An asparagine sits at the end of an acidic loop, its amide able both to give and to accept hydrogen bonds, just ahead of a strand rich in valines. This site belongs to our target, the Protein required for attachment to host cells, from Alphaproteobacteria.

The target's sequence: MVELAQGTWVVIANGEKALFMENITDAEDPNLVVVSVEESDGPRTKSSDRAGRRFDTAPHQKSAVEESNWKTHAKSLFVQDVADLLNRKGLKGAYKRLVLVASPHVLGLLRRRLHSEVLGKVVAEVDKTLTNHPLHKVEQVLRQRLAPAT

The starting design, a 79-residue minibinder: HELSEEERRERRRRRLRRIRKNVPNLKAFLKKADELKEALIDWLISQGFSREEAEEYVRRKKQRNIEQLRRYQQILREN

The binder meets the target with two helices, and its second helix hydrogen-bonds to that asparagine, Asn31. All structures here are computed, as is every verdict on whether a swap strengthens, weakens or preserves binding; nothing is measured. Each design makes its swaps in the running best, the highest-ranked binder so far.

What happens when Arg64, on the binder's second helix, changes to Phe? The design ranks better than the start. The arginine only grazes target Asn31 and Glu139, the ring only grazes Asn31, and binder Leu36 loses its contact with target Val34, so the contacts do not explain the gain. Phe64 is carried forward.

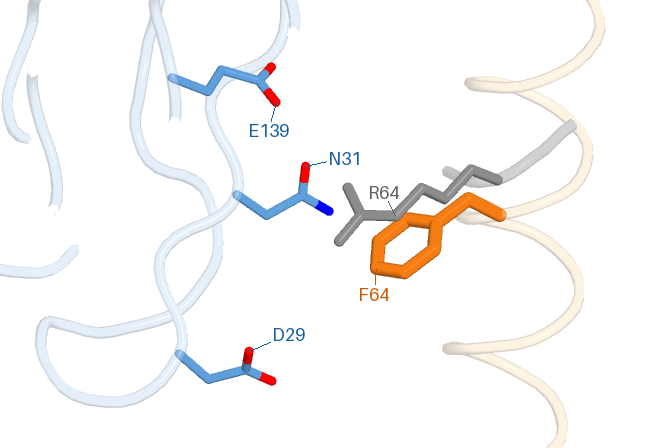
Arg64 to Phe near target Asp29, Asn31 and Glu139, with the old side chain gray, the new one orange and target residues blue. Only one of the repeated predictions is pictured each time, with dashes for its possible hydrogen bonds; the description keeps to bonds found in a majority of the models.

How does Leu40 to Phe, on the first helix, fare? Predicted affinity increases, making this the running best. The leucine rests against target Val34 alone, whereas the ring also reaches Leu19 and Leu135. Nearby, binder Leu36 regains target Val34, and binder Trp43 adds target Ile12. The larger nonpolar side chain probably fills this hydrophobic patch better, outweighing a lost salt bridge between binder Lys61 and target Glu139.

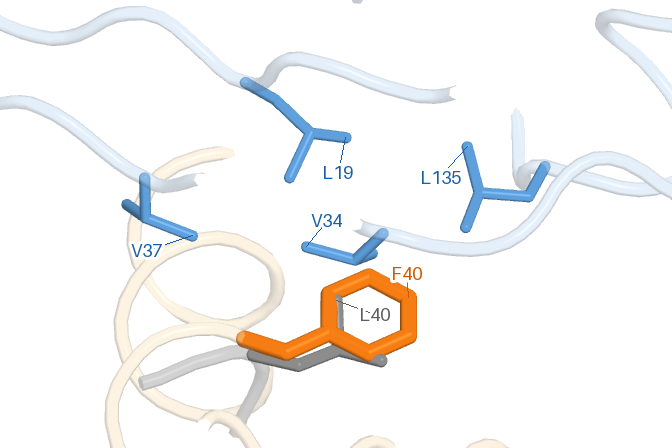
Leu40 to Phe, with target Leu19, Val34, Val37 and Leu135.

What if Asn22 to Ser, Phe29 to Gln and Tyr72 to Phe come together? The design scores far below the running best. Beforehand, Asn22 hydrogen-bonds to target Asp26, Phe29 lies against target Ile24 and Val33, and Tyr72 hydrogen-bonds to target Asp29. The variant cannot be placed reliably on the target, so there are no new contacts to read and no single swap to blame.

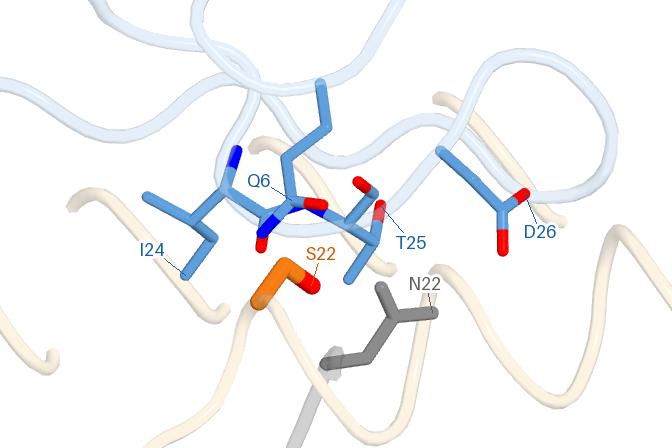
Asn22 to Ser, laid onto the earlier design's pose, near target Gln6, Ile24, Thr25 and Asp26.

Where do Lys21 to Val, Phe40 to Arg and Trp43 to Tyr leave the binder? It ranks far worse, with no dependable bound arrangement. Lys21 only brushes target Gln6, but Phe40 and Trp43 together cover target Ile12, Lys17, Leu19, Val34 and Leu135. Putting a charge on this mostly greasy surface while shrinking the neighboring ring is a likely cause, though the effects cannot be separated.

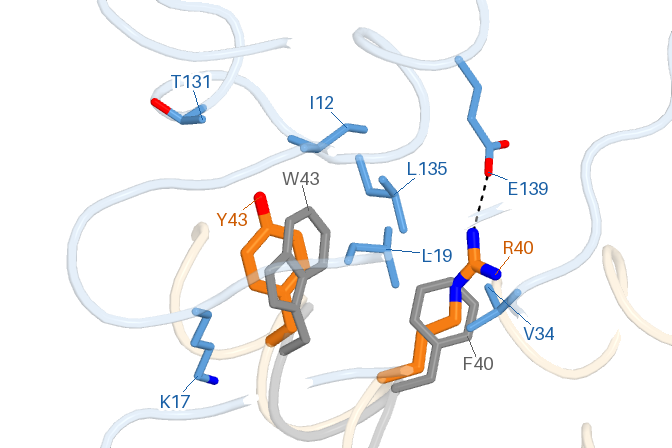
Trp43 to Tyr and Phe40 to Arg, with target Ile12, Lys17, Leu19, Val34 and Leu135.

What comes of Asn22 to Arg, Gln47 to His and Lys61 to Asn? Predicted affinity decreases sharply. Arg22 trades a hydrogen bond with target Asp26 for a salt bridge with Glu22, and His47 bonds to target Asn14 where the glutamine has no steady partner. But the shorter Asn61 loses the lysine's bonds to target Asn31 and the Leu32 backbone, and the binder shifts. Attractive new contacts need not add up to a better interface.

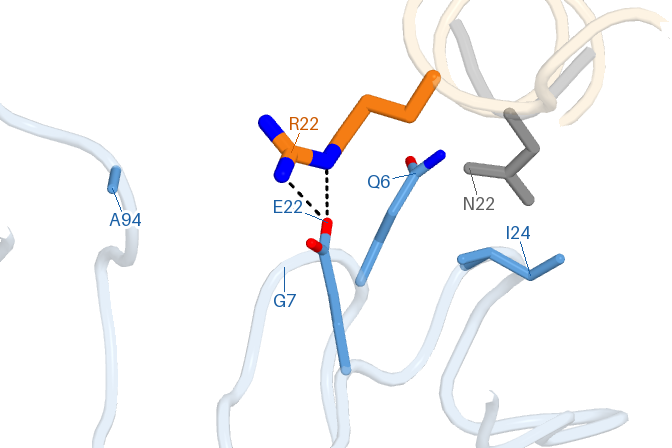
Asn22 to Arg, with the old binder laid onto the new pose, near target Gln6, Gly7 and Glu22.

What does Phe29 to Gln do alone? The design ranks about the same, and the running best keeps Phe29. Glutamine lies against target Ile24 and Val33 just as the ring does, which suggests that this contact does not need an aromatic side chain.

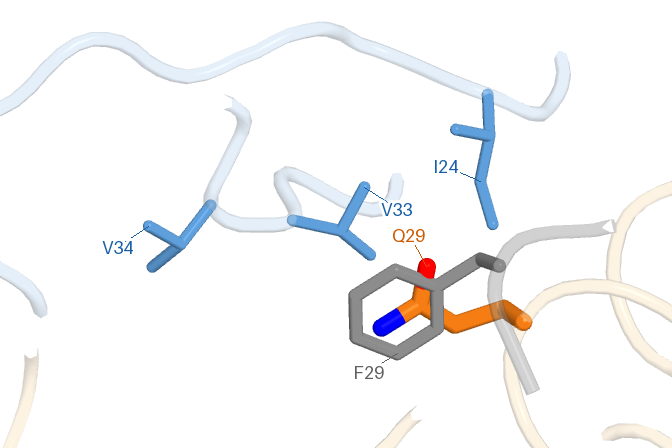
Phe29 to Gln, with target Ile24, Val33 and Val34.

How about Asn25 to Gln, Trp43 to Ile and Gln68 to Lys? This design scores far below the running best, and its placement is uncertain. The original Asn25 bonds to the backbone of target Ile24, Trp43 spans target Ile12, Lys17 and Leu19, and Gln68 bonds to target Asp29 and Asn31. A longer amide, a smaller hydrophobic group or a lysine unable to accept hydrogen bonds could each disturb that fit.

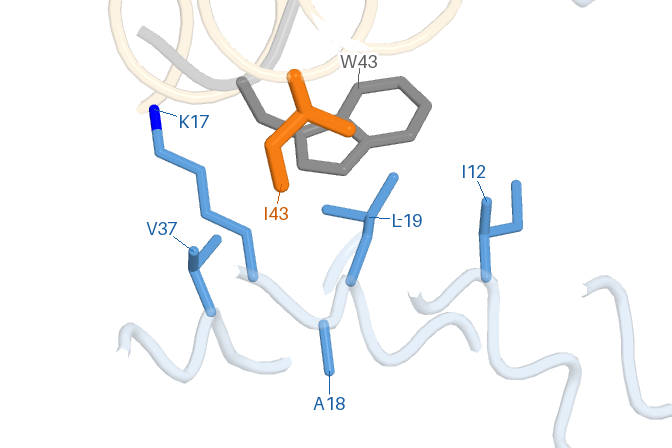
Trp43 to Ile, with target Ile12, Lys17, Leu19 and Val37.

Does Lys37 to Ala, on the first helix, change anything? Predicted affinity holds roughly steady, and the swap is not kept. Neither side chain makes lasting contact with the target. Farther away, binder Arg15 takes over from Arg18 in pairing with target Asp26, apparently an even exchange.

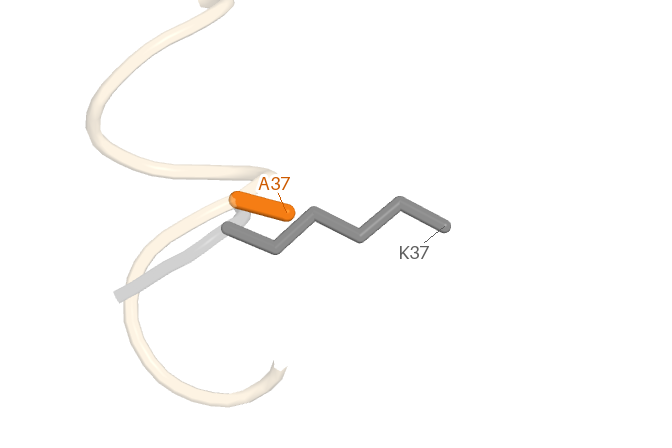
Lys37 to Ala, with no target residue close enough to draw.

And Ala33 to His, one helical turn away? It ranks worse. Neither residue steadily touches the target, so direct contacts offer no explanation. The effect may be indirect: binder Arg18 and Asn22 lose packing against the target's acidic loop, although binder Arg15 gains salt bridges there.

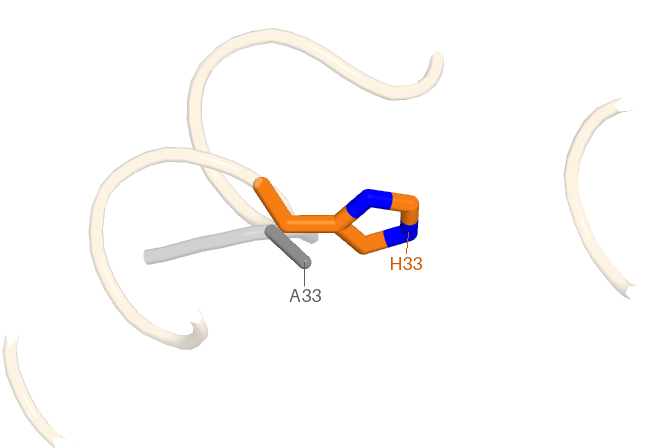
Ala33 to His, with no target residue within drawing range.

What follows from Asn65 to Ser, on the second helix? Predicted affinity decreases greatly. Asn65 hydrogen-bonds to target Asn31, while the serine variant finds no convincing position on the target. Because the swap stands alone, it shows that this position is sensitive. Perhaps serine offers too little bulk to hold the contact in place.

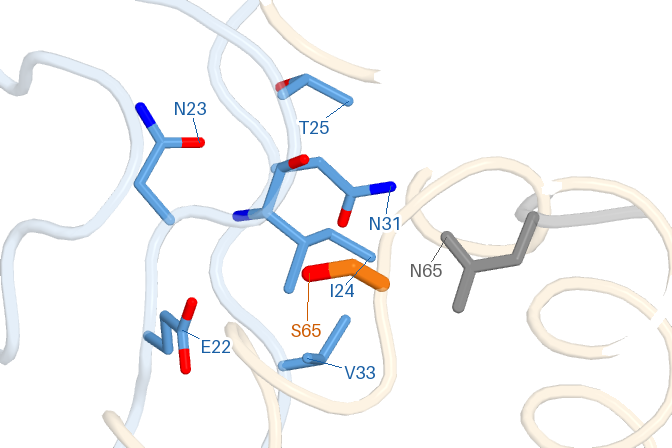
Asn65 to Ser, laid onto the earlier design's pose, near target Ile24, Asn31 and Val33.

How do Arg18 to Val, Leu26 to Phe and Tyr72 to Phe perform together? They score about level with the running best, which stays. Val18 gives up the salt bridge to target Asp26, Phe26 keeps the leucine's contact with target Ile24, and Phe72 exchanges a hydrogen bond to target Asp29 for packing against Thr25. Binder Arg11 and Arg15 pick up salt bridges to the acidic loop, which may compensate.

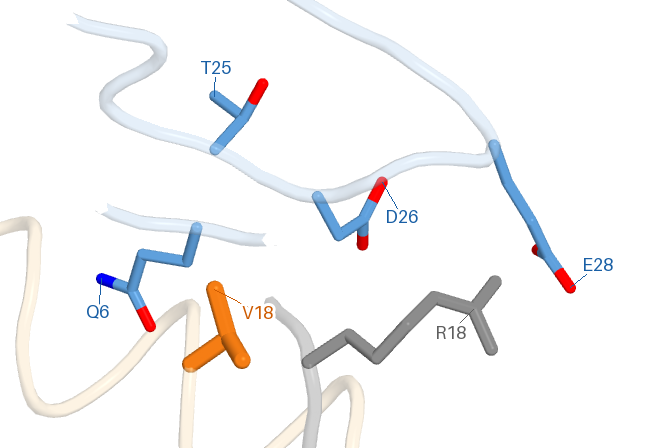
Arg18 to Val, with target Gln6, Thr25, Asp26 and Glu28.

What is the effect of Lys21 to Ile? The design ranks worse. Where lysine just skims target Gln6, isoleucine settles against target Ile24 and Thr25. Meanwhile, binder Arg18 and Asn22 lose their packing on that same loop, so the new hydrophobic contact may come at its neighbors' expense.

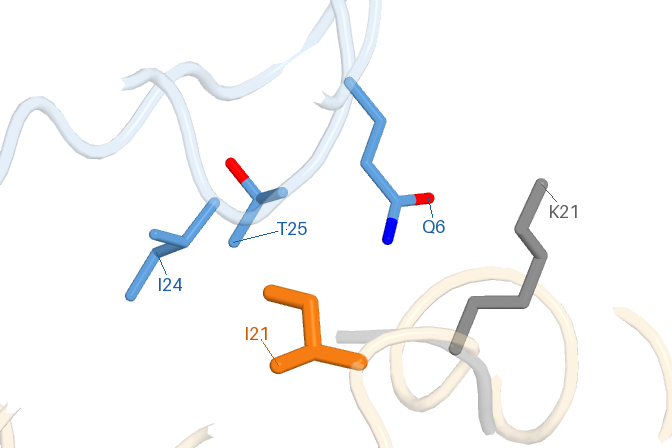
Lys21 to Ile, with target Gln6, Ile24 and Thr25.

What about Phe49 to Met, in the loop between the binder's helices? Predicted affinity is essentially unchanged, and Phe49 stays. Neither side chain holds a steady contact with the target here, and a new one between binder Tyr57 and target His136 brings no evident benefit.

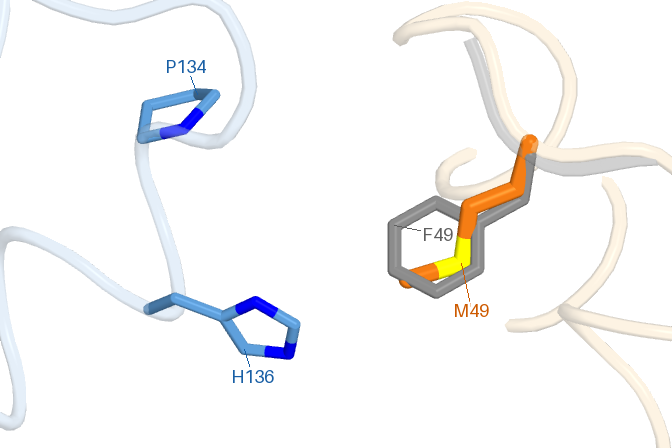
Phe49 to Met, with target Pro134 and His136.

Where does a design with Asn22 to Lys, Leu36 to Thr and Ser46 to Trp land? It scores far below the running best. Lys22 loses the bond to target Asp26 and sits near target Lys96, a like charge. Thr36 keeps target Val34 but lets go of Val35, while Trp46 extends the serine's contact with target Lys17 to Asn14 and Glu16. The binder shifts, and repulsion and thinner hydrophobic cover plausibly outweigh the additions.

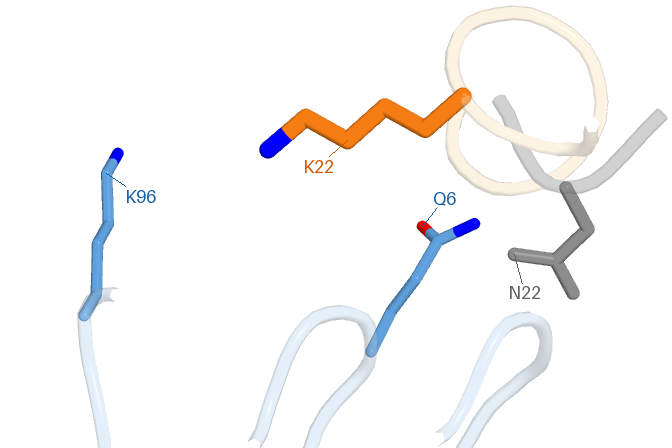
Asn22 to Lys, with the old binder laid onto the new pose, near target Gln6 and Lys96.

What results from Phe40 to Met, Trp43 to Lys and Phe49 to Asn? The design ranks far worse. Met40 retains only target Val34, Lys43 meets target Val37 instead of Ile12, Lys17 and Leu19, and position 49 still has no steady partner. The binder moves, and its Leu36 and Ala39 come off the valine-rich strand. This again suggests that the two rings anchor the first helix.

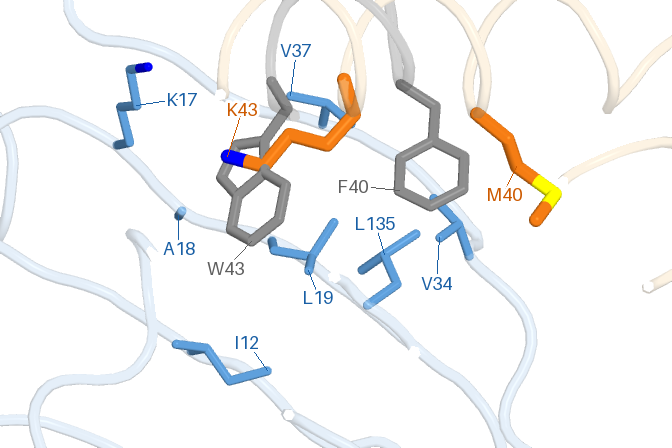
Trp43 to Lys and Phe40 to Met, with target Ile12, Lys17, Leu19, Val34, Val37 and Leu135.

How does the binder respond to Leu36 to Tyr, Phe40 to Tyr and Asn65 to Leu? Predicted affinity decreases. In a shifted pose, Tyr36 hardly reaches target Val34 and Val35, which the leucine covers. Tyr40 bonds to the backbone of target Leu135 but loses Leu19, and Leu65 touches target Asn31 without the former hydrogen bond. Adding hydroxyls at a greasy patch and removing an amide at a polar one may both contribute.

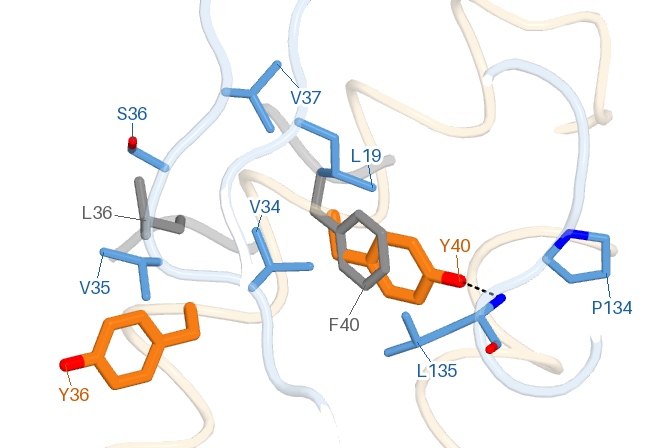
Phe40 to Tyr and Leu36 to Tyr, with target Leu19, Val34, Val35 and Leu135.

What does Lys21 to Gln bring? The design ranks about the same, so Lys21 remains. Both flexible, polar side chains make only glancing contact with target Gln6, and the positive charge seems dispensable here.

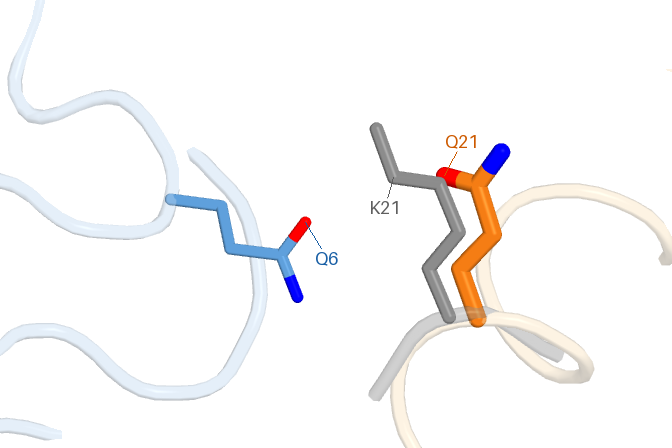
Lys21 to Gln, with target Gln6.

What happens with Asn22 to Ser, Phe29 to Gln and Asn65 to Thr? The design scores above the running best, and all three swaps are kept. Ser22 stays against target Thr25 but drops the bond to Asp26, Gln29 preserves contact with target Ile24 and Val33, and Thr65 maintains the hydrogen bond to target Asn31. Binder Phe64 now leans on that asparagine as binder Lys61 releases it, and binder Gln68 gains a bond to the backbone of target Asp29. Threonine's extra methyl may steady a contact that serine at 65 cannot, but no swap earns the credit alone.

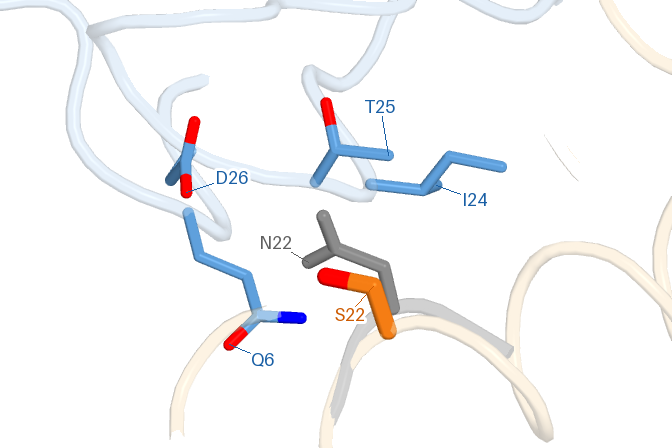
Asn22 to Ser, with target Gln6, Ile24, Thr25 and Asp26.

This design is the best overall and ranks far better than the start, with a confidently predicted interface. It carries Asn22 to Ser, Phe29 to Gln, Leu40 to Phe, Arg64 to Phe and Asn65 to Thr.

Its sequence: HELSEEERRERRRRRLRRIRKSVPNLKAQLKKADELKEAFIDWLISQGFSREEAEEYVRRKKQFTIEQLRRYQQILREN

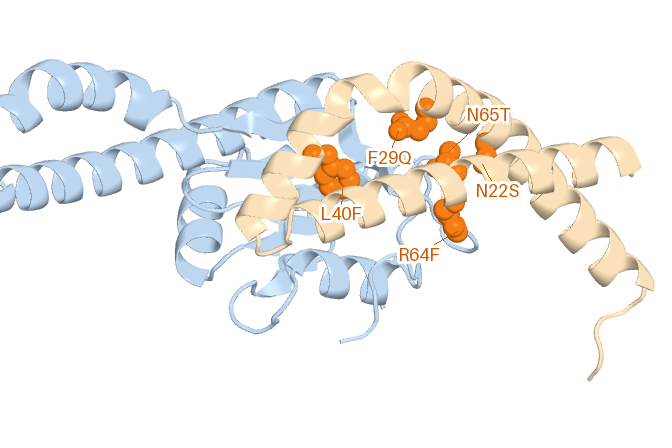
The whole final complex, with the target pale blue, the binder pale orange and the side chains that differ from the start as orange spheres.

So what does this target want? The predictions favor nonpolar side chains over its strands: binder Phe40 on target Leu19 and Val34, binder Trp43 across target Ile12, Lys17, Leu19 and Val37, and binder Leu36 and Ala39 along the valines. Around target Asn31, they favor hydrogen bonds from the binder's Gln68 and a Thr or Asn at 65, with Phe64 alongside. The acidic loop suits binder arginines, though which one supplies the salt bridge appears flexible.

The predictions disfavor Ser at binder position 65, Ile at 21 and His at 33. On the less direct evidence of combined swaps, they also discourage positive charges at 22, 40 or 43, smaller residues at 43, and shortening Lys61. Positions 29, 37 and 49 tolerate the single swaps tried, but context matters: Ser22 and Gln29 belong to the best design alongside Thr65, yet rank far worse alongside Phe72, a swap tolerated in other company.